# Nanobody design against a putative addiction module antidote protein

The target is a bacterial protein annotated as a putative addiction module antidote, and the sequence used here may be a single domain of it. The binding site is mostly helical, with hydrophobic side chains bordered by charged ones.

Target sequence: MIEEFLNNALEEGNTEDLIGVIGHIAKAKGMSKIANETGMSRPSLYKALSKGSKPQFETIRKVIKALGGNLTVNMRQ

Starting nanobody: QVQLQESGGGLVQAGGSLTLSCAVSGLTSNDYLAGWFRQAPGKEREFVAAIVVPLGVTYYTDSVKGRFTISRDNAKNTVFLQMNSLKPEDTAVYYCAAVTLADYPLSLSPSAFAYWGQGTQVTVSS

Computed backbone of the complex, before any changes:
């Protein structure tokens, strides 16, 4: 369901919009918690998740996992 | 106390348009997911559209893409669903729903949403 929500955004949506949504969720749940779980400083995390940033994929993967989410790959047929 | 109040439902001919409104009050956060669900008689409540507030990113179920538009009036905490090219299959009770981003479990299922309106009937005749 929501894994599919985030996955659909990656597949069909704008990547900057996805980063923005993840950033707003991370702020709402607690940036200190997410920074701790991802091994990033809070300033680095805020910068990586700001609009217009281009964070490494590993950063996004760690943040989504810290938020309780899961990334899966569905192969097109 | 959080309250969601829908309006704008009614009877419309196939091919017609309606705009639903949802007034959102009492939320303690400006960061929330708002959405629309619908339920036809004898069917489960299904996701229609959602918008991330205040960011404005939107999502739609496949059957309404290109026909429905979700939007928000930032000044009045009102969420809108513009429904165009309506089909008899769109007939349902439409519910507004919301959840703060702090409490959001990353799901579009009805159980992910903490607050619900009472629903507004949309009937599309052929």
């Amino acid at each position: 369901m929501i894994e599919e929500f985030l996955n659909n955004a990656l597949e069909e949506g704008n990547t900057e919009d996805l980063i923005g949504v993840i950033g707003h969720i991370a702020k709402a749940k607690g940036m200190s918690k997410i920074a701790n779980e991802t091994g990033m400083s809070r300033p680095s995390l805020y910068k990586a998740l700001s609009k217009g940033s281009k964070p490494q994929f590993e950063t996004i993967r760690k943040v989504i996992k810290a938020l309780g989410g899961n990334l899966t790959v569905n192969m097109r047929q | 106390q959080v309250q969601l109040q829908e309006s704008g439902g009614g009877l419309v001919q196939a091919g017609g348009s309606l705009t639903l409104s949802c007034a959102v009050s009492g939320l303690t956060s400006n960061d929330y997911l708002a959405g629309w669900f619908r339920q036809a008689p004898g069917k489960e409540r299904e996701f229609v559209a959602a918008i991330v507030v205040p960011l404005g990113v939107t999502y739609y179920t496949d059957s309404v893409k290109g026909r429905f538009t979700i939007s928000r009036d930032n000044a009045k905490n009102t969420v809108f669903l513009q429904m165009n090219s309506l089909k008899p299959e769109d007939t349902a009770v439409y519910y507004c729903a919301a959840v703060t981003l702090a409490d959001y479990p990353l799901s579009l299922s009805p159980s992910a949403f903490a607050y619900w309106g009472q629903g507004t009937q949309v009937t599309v005749s052929s």

Numbering runs sequentially along each chain and follows no antibody scheme. All structures and effects described here are model predictions, plausible but untested by experiment.

At the start, the binder's CDR2 covers target F5, D17, V21 and H24, while CDR3 reaches target I2, I25, A28, K29 and L67. Each step alters the current lead, meaning the best design up to that point. Replacements always refer to the binder.

## Step 1: Y59R

Under Y59R, predicted affinity hardly moves. In CDR2, the tyrosine lies against target F5 and A9. Arginine keeps both contacts, adds N8 and hydrogen-bonds to the F5 backbone, while binder V52 also reaches F5. These additions bring no clear benefit, and Y59 stays.

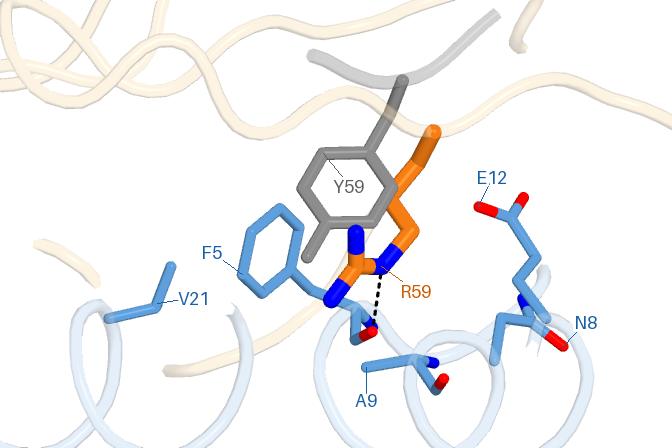
Y59R beside target F5, N8 and A9, with the old side chain in gray, the new one in orange and target residues in blue. The close-ups each come from a single predicted structure, whose polar contacts are dashed; some don't hold up in repeat predictions, and the text doesn't count them.

## Step 2: Y59E

The Y59E form is predicted to grip the target about as tightly as the current lead. Glutamate retains target F5 and trades A9 for a hydrogen bond to N8. Since either charge is tolerated, electrostatics probably matter little here. The lead is unchanged.

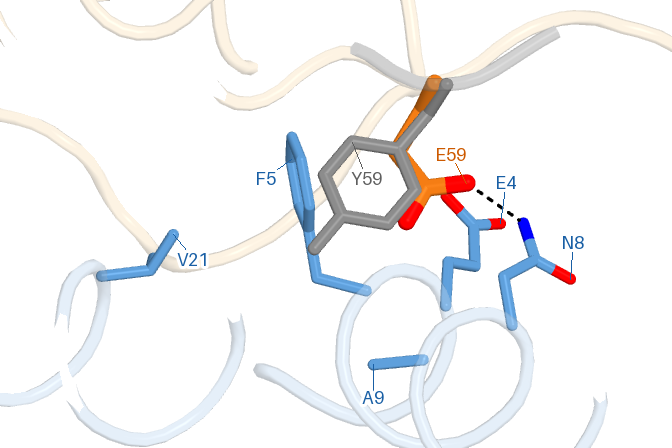
Y59E near target F5, N8 and A9.

## Step 3: P105K+L108A

With P105K+L108A in CDR3, computed affinity is neither raised nor lowered. Position 105 only grazes target I2, whether proline or lysine. Alanine at 108 gives up the leucine's contact with target F5 and just brushes E4, suggesting that this contact contributes little. Neither replacement is kept.

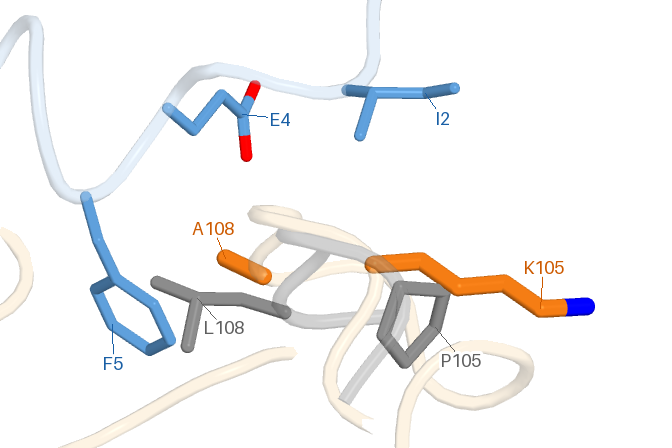
P105K+L108A with target I2, E4 and F5.

## Step 4: Y59I

The Y59I variant looks like neither a better nor a worse binder in the model. Isoleucine rests against target F5 and N8 and loses A9, while binder D62 comes near the like-charged target E11. An aromatic ring seems unnecessary at 59, but the lead keeps its tyrosine.

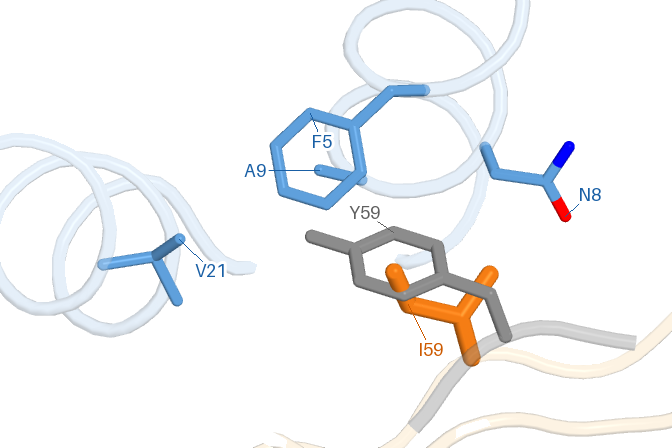
Y59I near target F5, N8 and A9.

## Step 5: D31Q+L101Y

The predicted effect of D31Q+L101Y is to destabilize binding. In the current lead, D31 in CDR1 skims target H24, and L101 in CDR3 sits against H24 and I25. The variant cannot be placed reliably. Tyrosine may be too bulky against that helix, but the two effects cannot be separated, and both replacements are dropped.

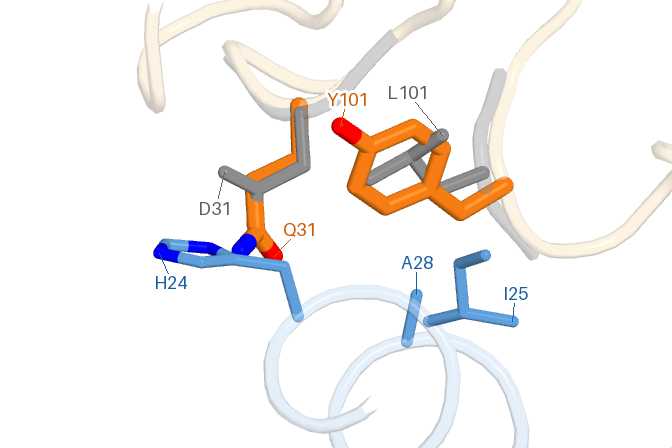
D31Q+L101Y laid onto the earlier design's pose, with target H24, I25 and A28.

## Step 6: Y59F+S107E

Under Y59F+S107E, modelled affinity stays about level. Phenylalanine keeps target F5 and A9 and adds N8, so the tyrosine hydroxyl appears dispensable. In CDR3, position 107 exchanges target I2 for M1. The pair is not adopted.

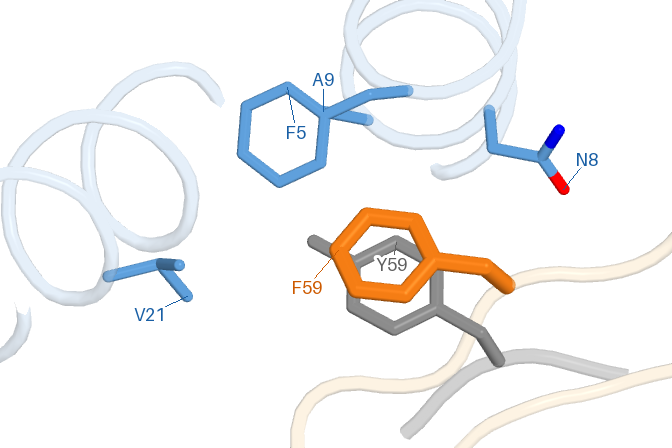
Y59F with target F5, N8 and A9.

## Step 7: Y104V

The Y104V form is predicted to grip the target more tightly. This CDR3 residue keeps its backbone hydrogen bond to target K29, but its side chain switches from I25 to I2. Binder L33 and F47 now meet target M1, and binder A50 meets F5. Meanwhile binder V52 loses target V21, and binder L108 loses F5.

The smaller side chain may let the target's N-terminal end settle closer to the body of the nanobody. This variant becomes the current lead.

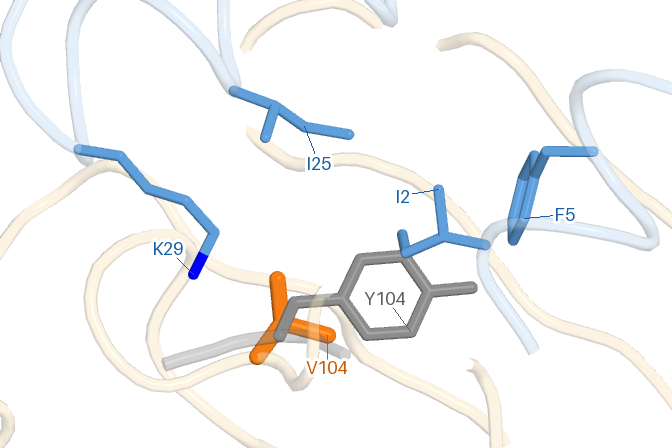
Y104V among target I2, F5, I25 and K29.

## Step 8: V57L

With V57L, predicted affinity falls below that of the current lead. The CDR2 valine touches target F5, D17 and V21, whereas the leucine variant yields no dependable complex. The longer side chain may fit poorly among its present neighbors, so V57 stays.

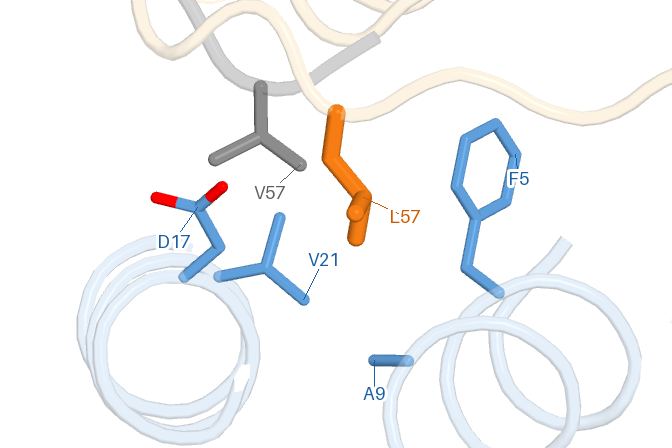
V57L with target F5, D17 and V21.

## Step 9: P105G+L108F

The P105G+L108F variant looks level with the current lead in the model. Unlike proline, glycine has a backbone NH, and position 105 now forms a main-chain hydrogen bond with target I2. Phenylalanine at 108 extends the leucine's contact with target M1 to E4 and F5. Binder V104 gains target M1 and I25, but binder F47 loses M1. The added contacts give no net advantage, and the pair is set aside.

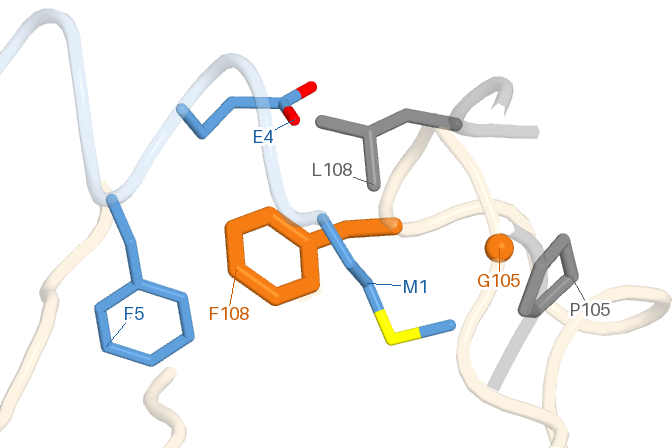
P105G+L108F with target M1, E4 and F5, the old binder laid onto the new pose.

## Step 10: L55Y+Y59R

The computed verdict on L55Y+Y59R is strongly destabilizing for binding. In the current lead, L55 of CDR2 lies over target G20, V21 and H24, and Y59 meets E4, F5 and N8. The variant has no trustworthy pose. Since Y59R was neutral on the starting design, suspicion falls on the bulky tyrosine at 55, though it is not tested alone. Both are discarded.

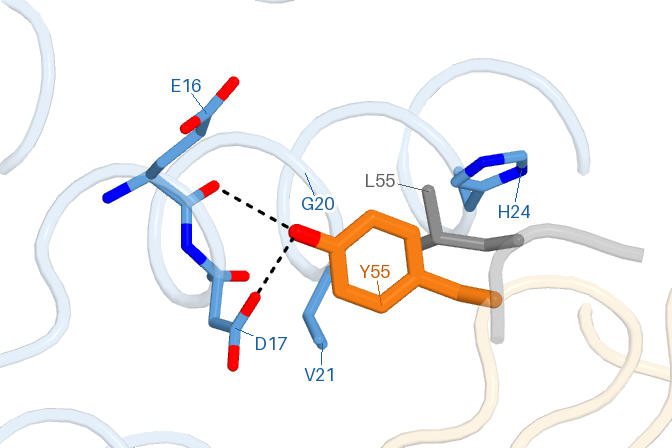
L55Y beside target D17, G20, V21 and H24.

## Step 11: F113Y

Under F113Y, expected affinity does not shift appreciably. Either ring at this CDR3 position contacts target M1, and the hydroxyl adds no new interaction with the target. F113 stays.

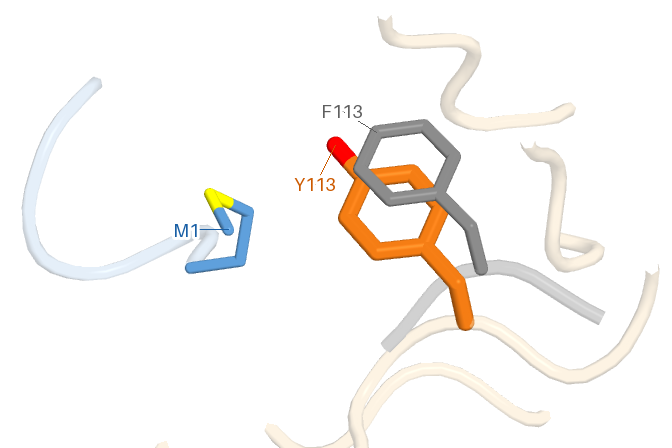
F113Y next to target M1.

## Step 12: L55S

The L55S form is predicted to hold the target less tightly. Serine loses the leucine's contacts with target G20 and V21 and only grazes H24. A glycine leaves a shallow hollow on a helix, which leucine probably fills and a small polar residue cannot. L55 is retained.

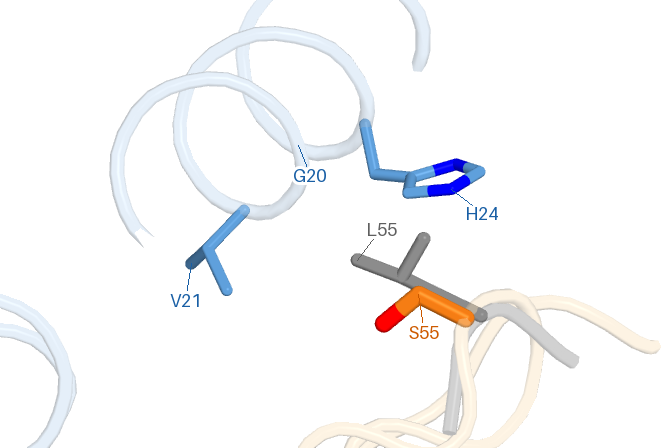
L55S facing target G20, V21 and H24.

## Step 13: Y59F+F113T

With Y59F+F113T, modelled affinity is lowered. The original rings contact target E4, F5 and N8 (from 59) and M1 (from 113), but the variant's placement is uncertain. Y59F was tolerated in an earlier pair, so losing the ring beside M1 is the likelier cause, although it is not isolated. The lead stands.

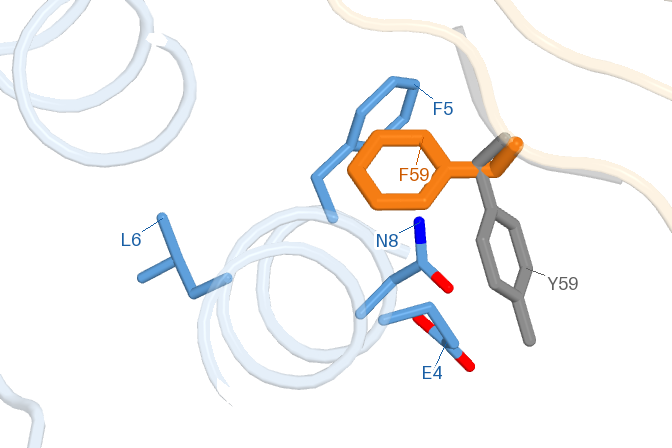
Y59F near target E4, F5 and N8, the variant laid onto the earlier design's pose.

## Step 14: Y59R

On the current lead, Y59R again looks neither better nor worse in the model. Arginine keeps target E4 and F5, loses N8 and forms a salt bridge with E4, while binder A112 reaches target M1. The cost of stripping water from the charges may offset the bridge. Y59 stays.

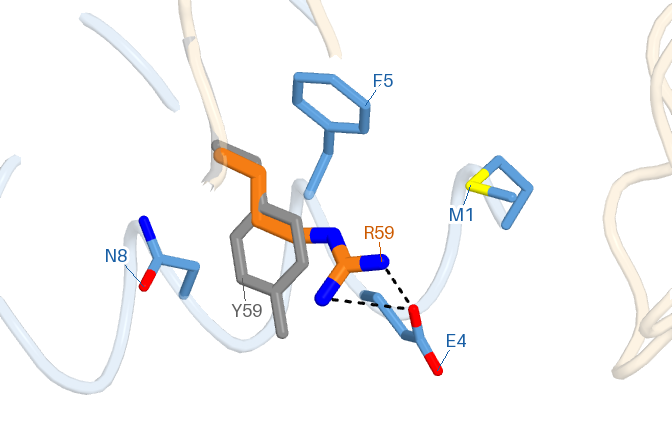
Y59R with target E4, F5 and N8.

## Step 15: L106V

L106V is predicted to be neutral for binding. This CDR3 leucine touches target K29 and L67, whereas valine touches G68. The position seems to accept a shorter hydrophobic residue, but the replacement is not carried forward.

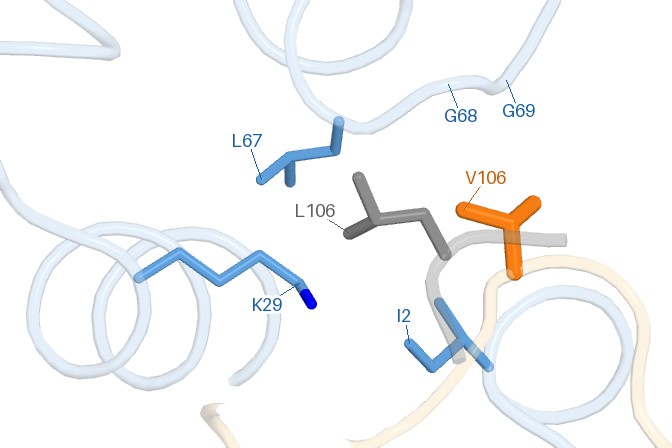
L106V near target K29, L67 and G68.

## Step 16: V57M+Y59D

Under V57M+Y59D, predicted affinity drops sharply. Both original residues border target F5, with V57 also meeting D17 and V21, and Y59 meeting E4 and N8. No reliable complex emerges for the variant. Methionine may crowd this spot and aspartate may repel target E4, but neither is tested alone. The pair is rejected.

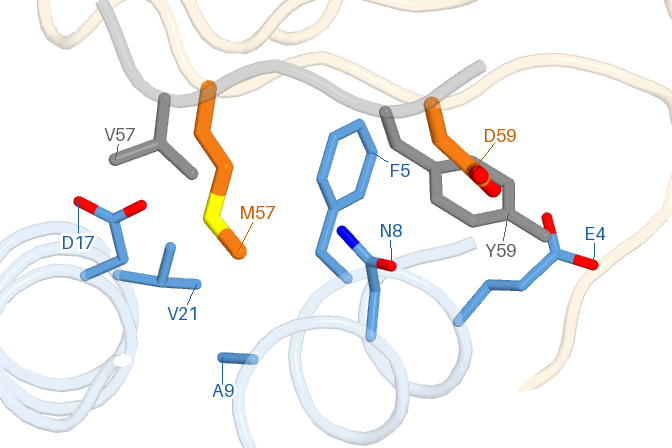
V57M+Y59D with target E4, F5, N8, D17 and V21.

## Step 17: V52F

The V52F form is expected to grip the target more tightly. In the current lead, this CDR2 valine touches only target F5. Phenylalanine reaches across to V21, H24 and I25, and binder V57 gives up V21. The ring probably fills hydrophobic space that valine leaves empty. This variant becomes the current lead.

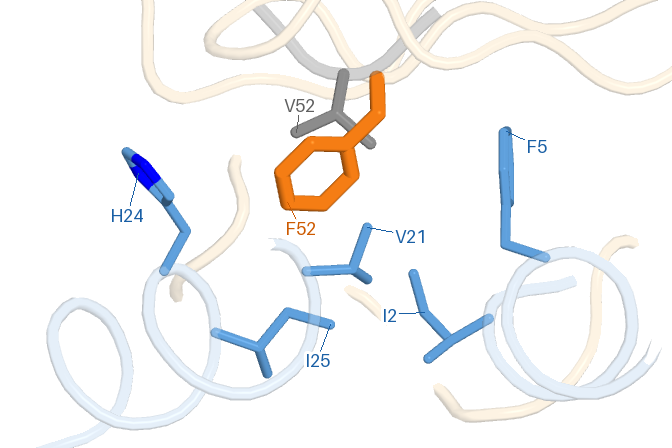
V52F among target F5, V21, H24 and I25.

## Step 18: V57L

With V57L on the new lead, computed affinity is raised. Leucine meets target F5 and D17, just as valine does. Elsewhere, binder A50 gains target M1, binder L101 gains I25, and binder L106 gains I2.

The same replacement fared worse in step 8, and the only difference is F52. The ring may reshape the local packing so that leucine fits, though the contacts at 57 do not explain the gain. V57L is carried forward.

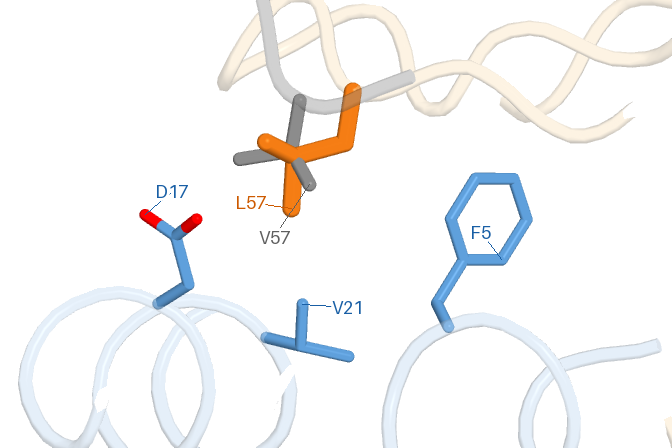
V57L beside target F5, D17 and V21.

## Step 19: L108W+S109Y

The L108W+S109Y variant looks like a better binder than the current lead in the model. In CDR3, leucine at 108 touches target M1 and E4, while tryptophan touches only M1. Position 109 makes no lasting target contact with either side chain. Tryptophan may cover the methionine better, or the pair may steady the loop, but the contacts do not settle this. Both replacements are kept.

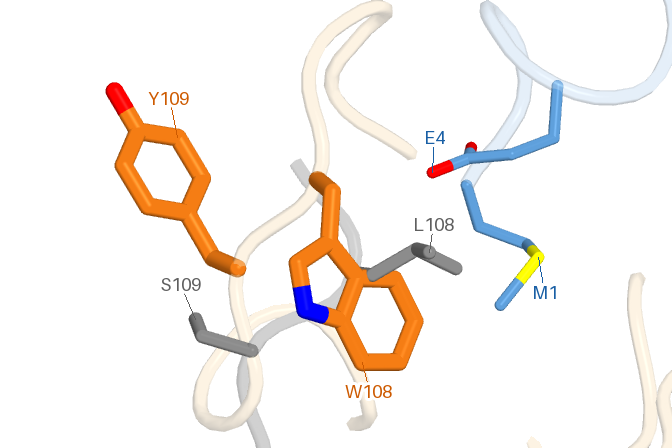
L108W+S109Y with target M1 and E4.

## The resulting design

The best design overall carries V52F+V57L+Y104V+L108W+S109Y. It is predicted to bind far better than the starting nanobody, and its interface is modelled with confidence.

Final sequence: QVQLQESGGGLVQAGGSLTLSCAVSGLTSNDYLAGWFRQAPGKEREFVAAIFVPLGLTYYTDSVKGRFTISRDNAKNTVFLQMNSLKPEDTAVYYCAAVTLADVPLSWYPSAFAYWGQGTQVTVSS

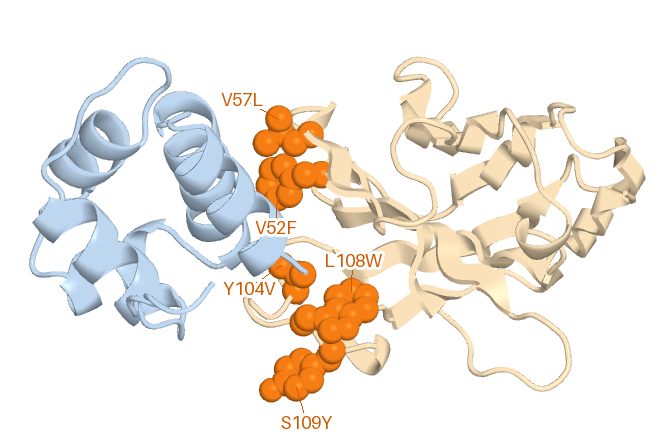
The whole final complex, with the target in pale blue, the binder in pale orange and side chains that differ from the start as orange spheres.

## What this target wants from a binder

The predictions favor closely fitted hydrophobic coverage of target M1, I2, F5, V21, H24 and I25. In CDR2, that means phenylalanine at 52, leucine at 55 over target G20, and leucine at 57 provided F52 is present.

In CDR3, they favor valine over tyrosine at 104, with the backbones of binder 102 and 104 hydrogen-bonding to target K29. Binder L101 and L106 add nonpolar contact with target H24 and L67, respectively. Binder L33, F47 and W108 surround target M1, although W108 is supported only together with Y109.

Position 59 accepts varied side chains, and extra hydrogen bonds or a salt bridge there bring no predicted gain. The predictions argue against serine at 55 and against lengthening 57 without F52. Tyrosine at 55 or 101, threonine at 113, and methionine at 57 with aspartate at 59 also look risky, though all were tried only in pairs.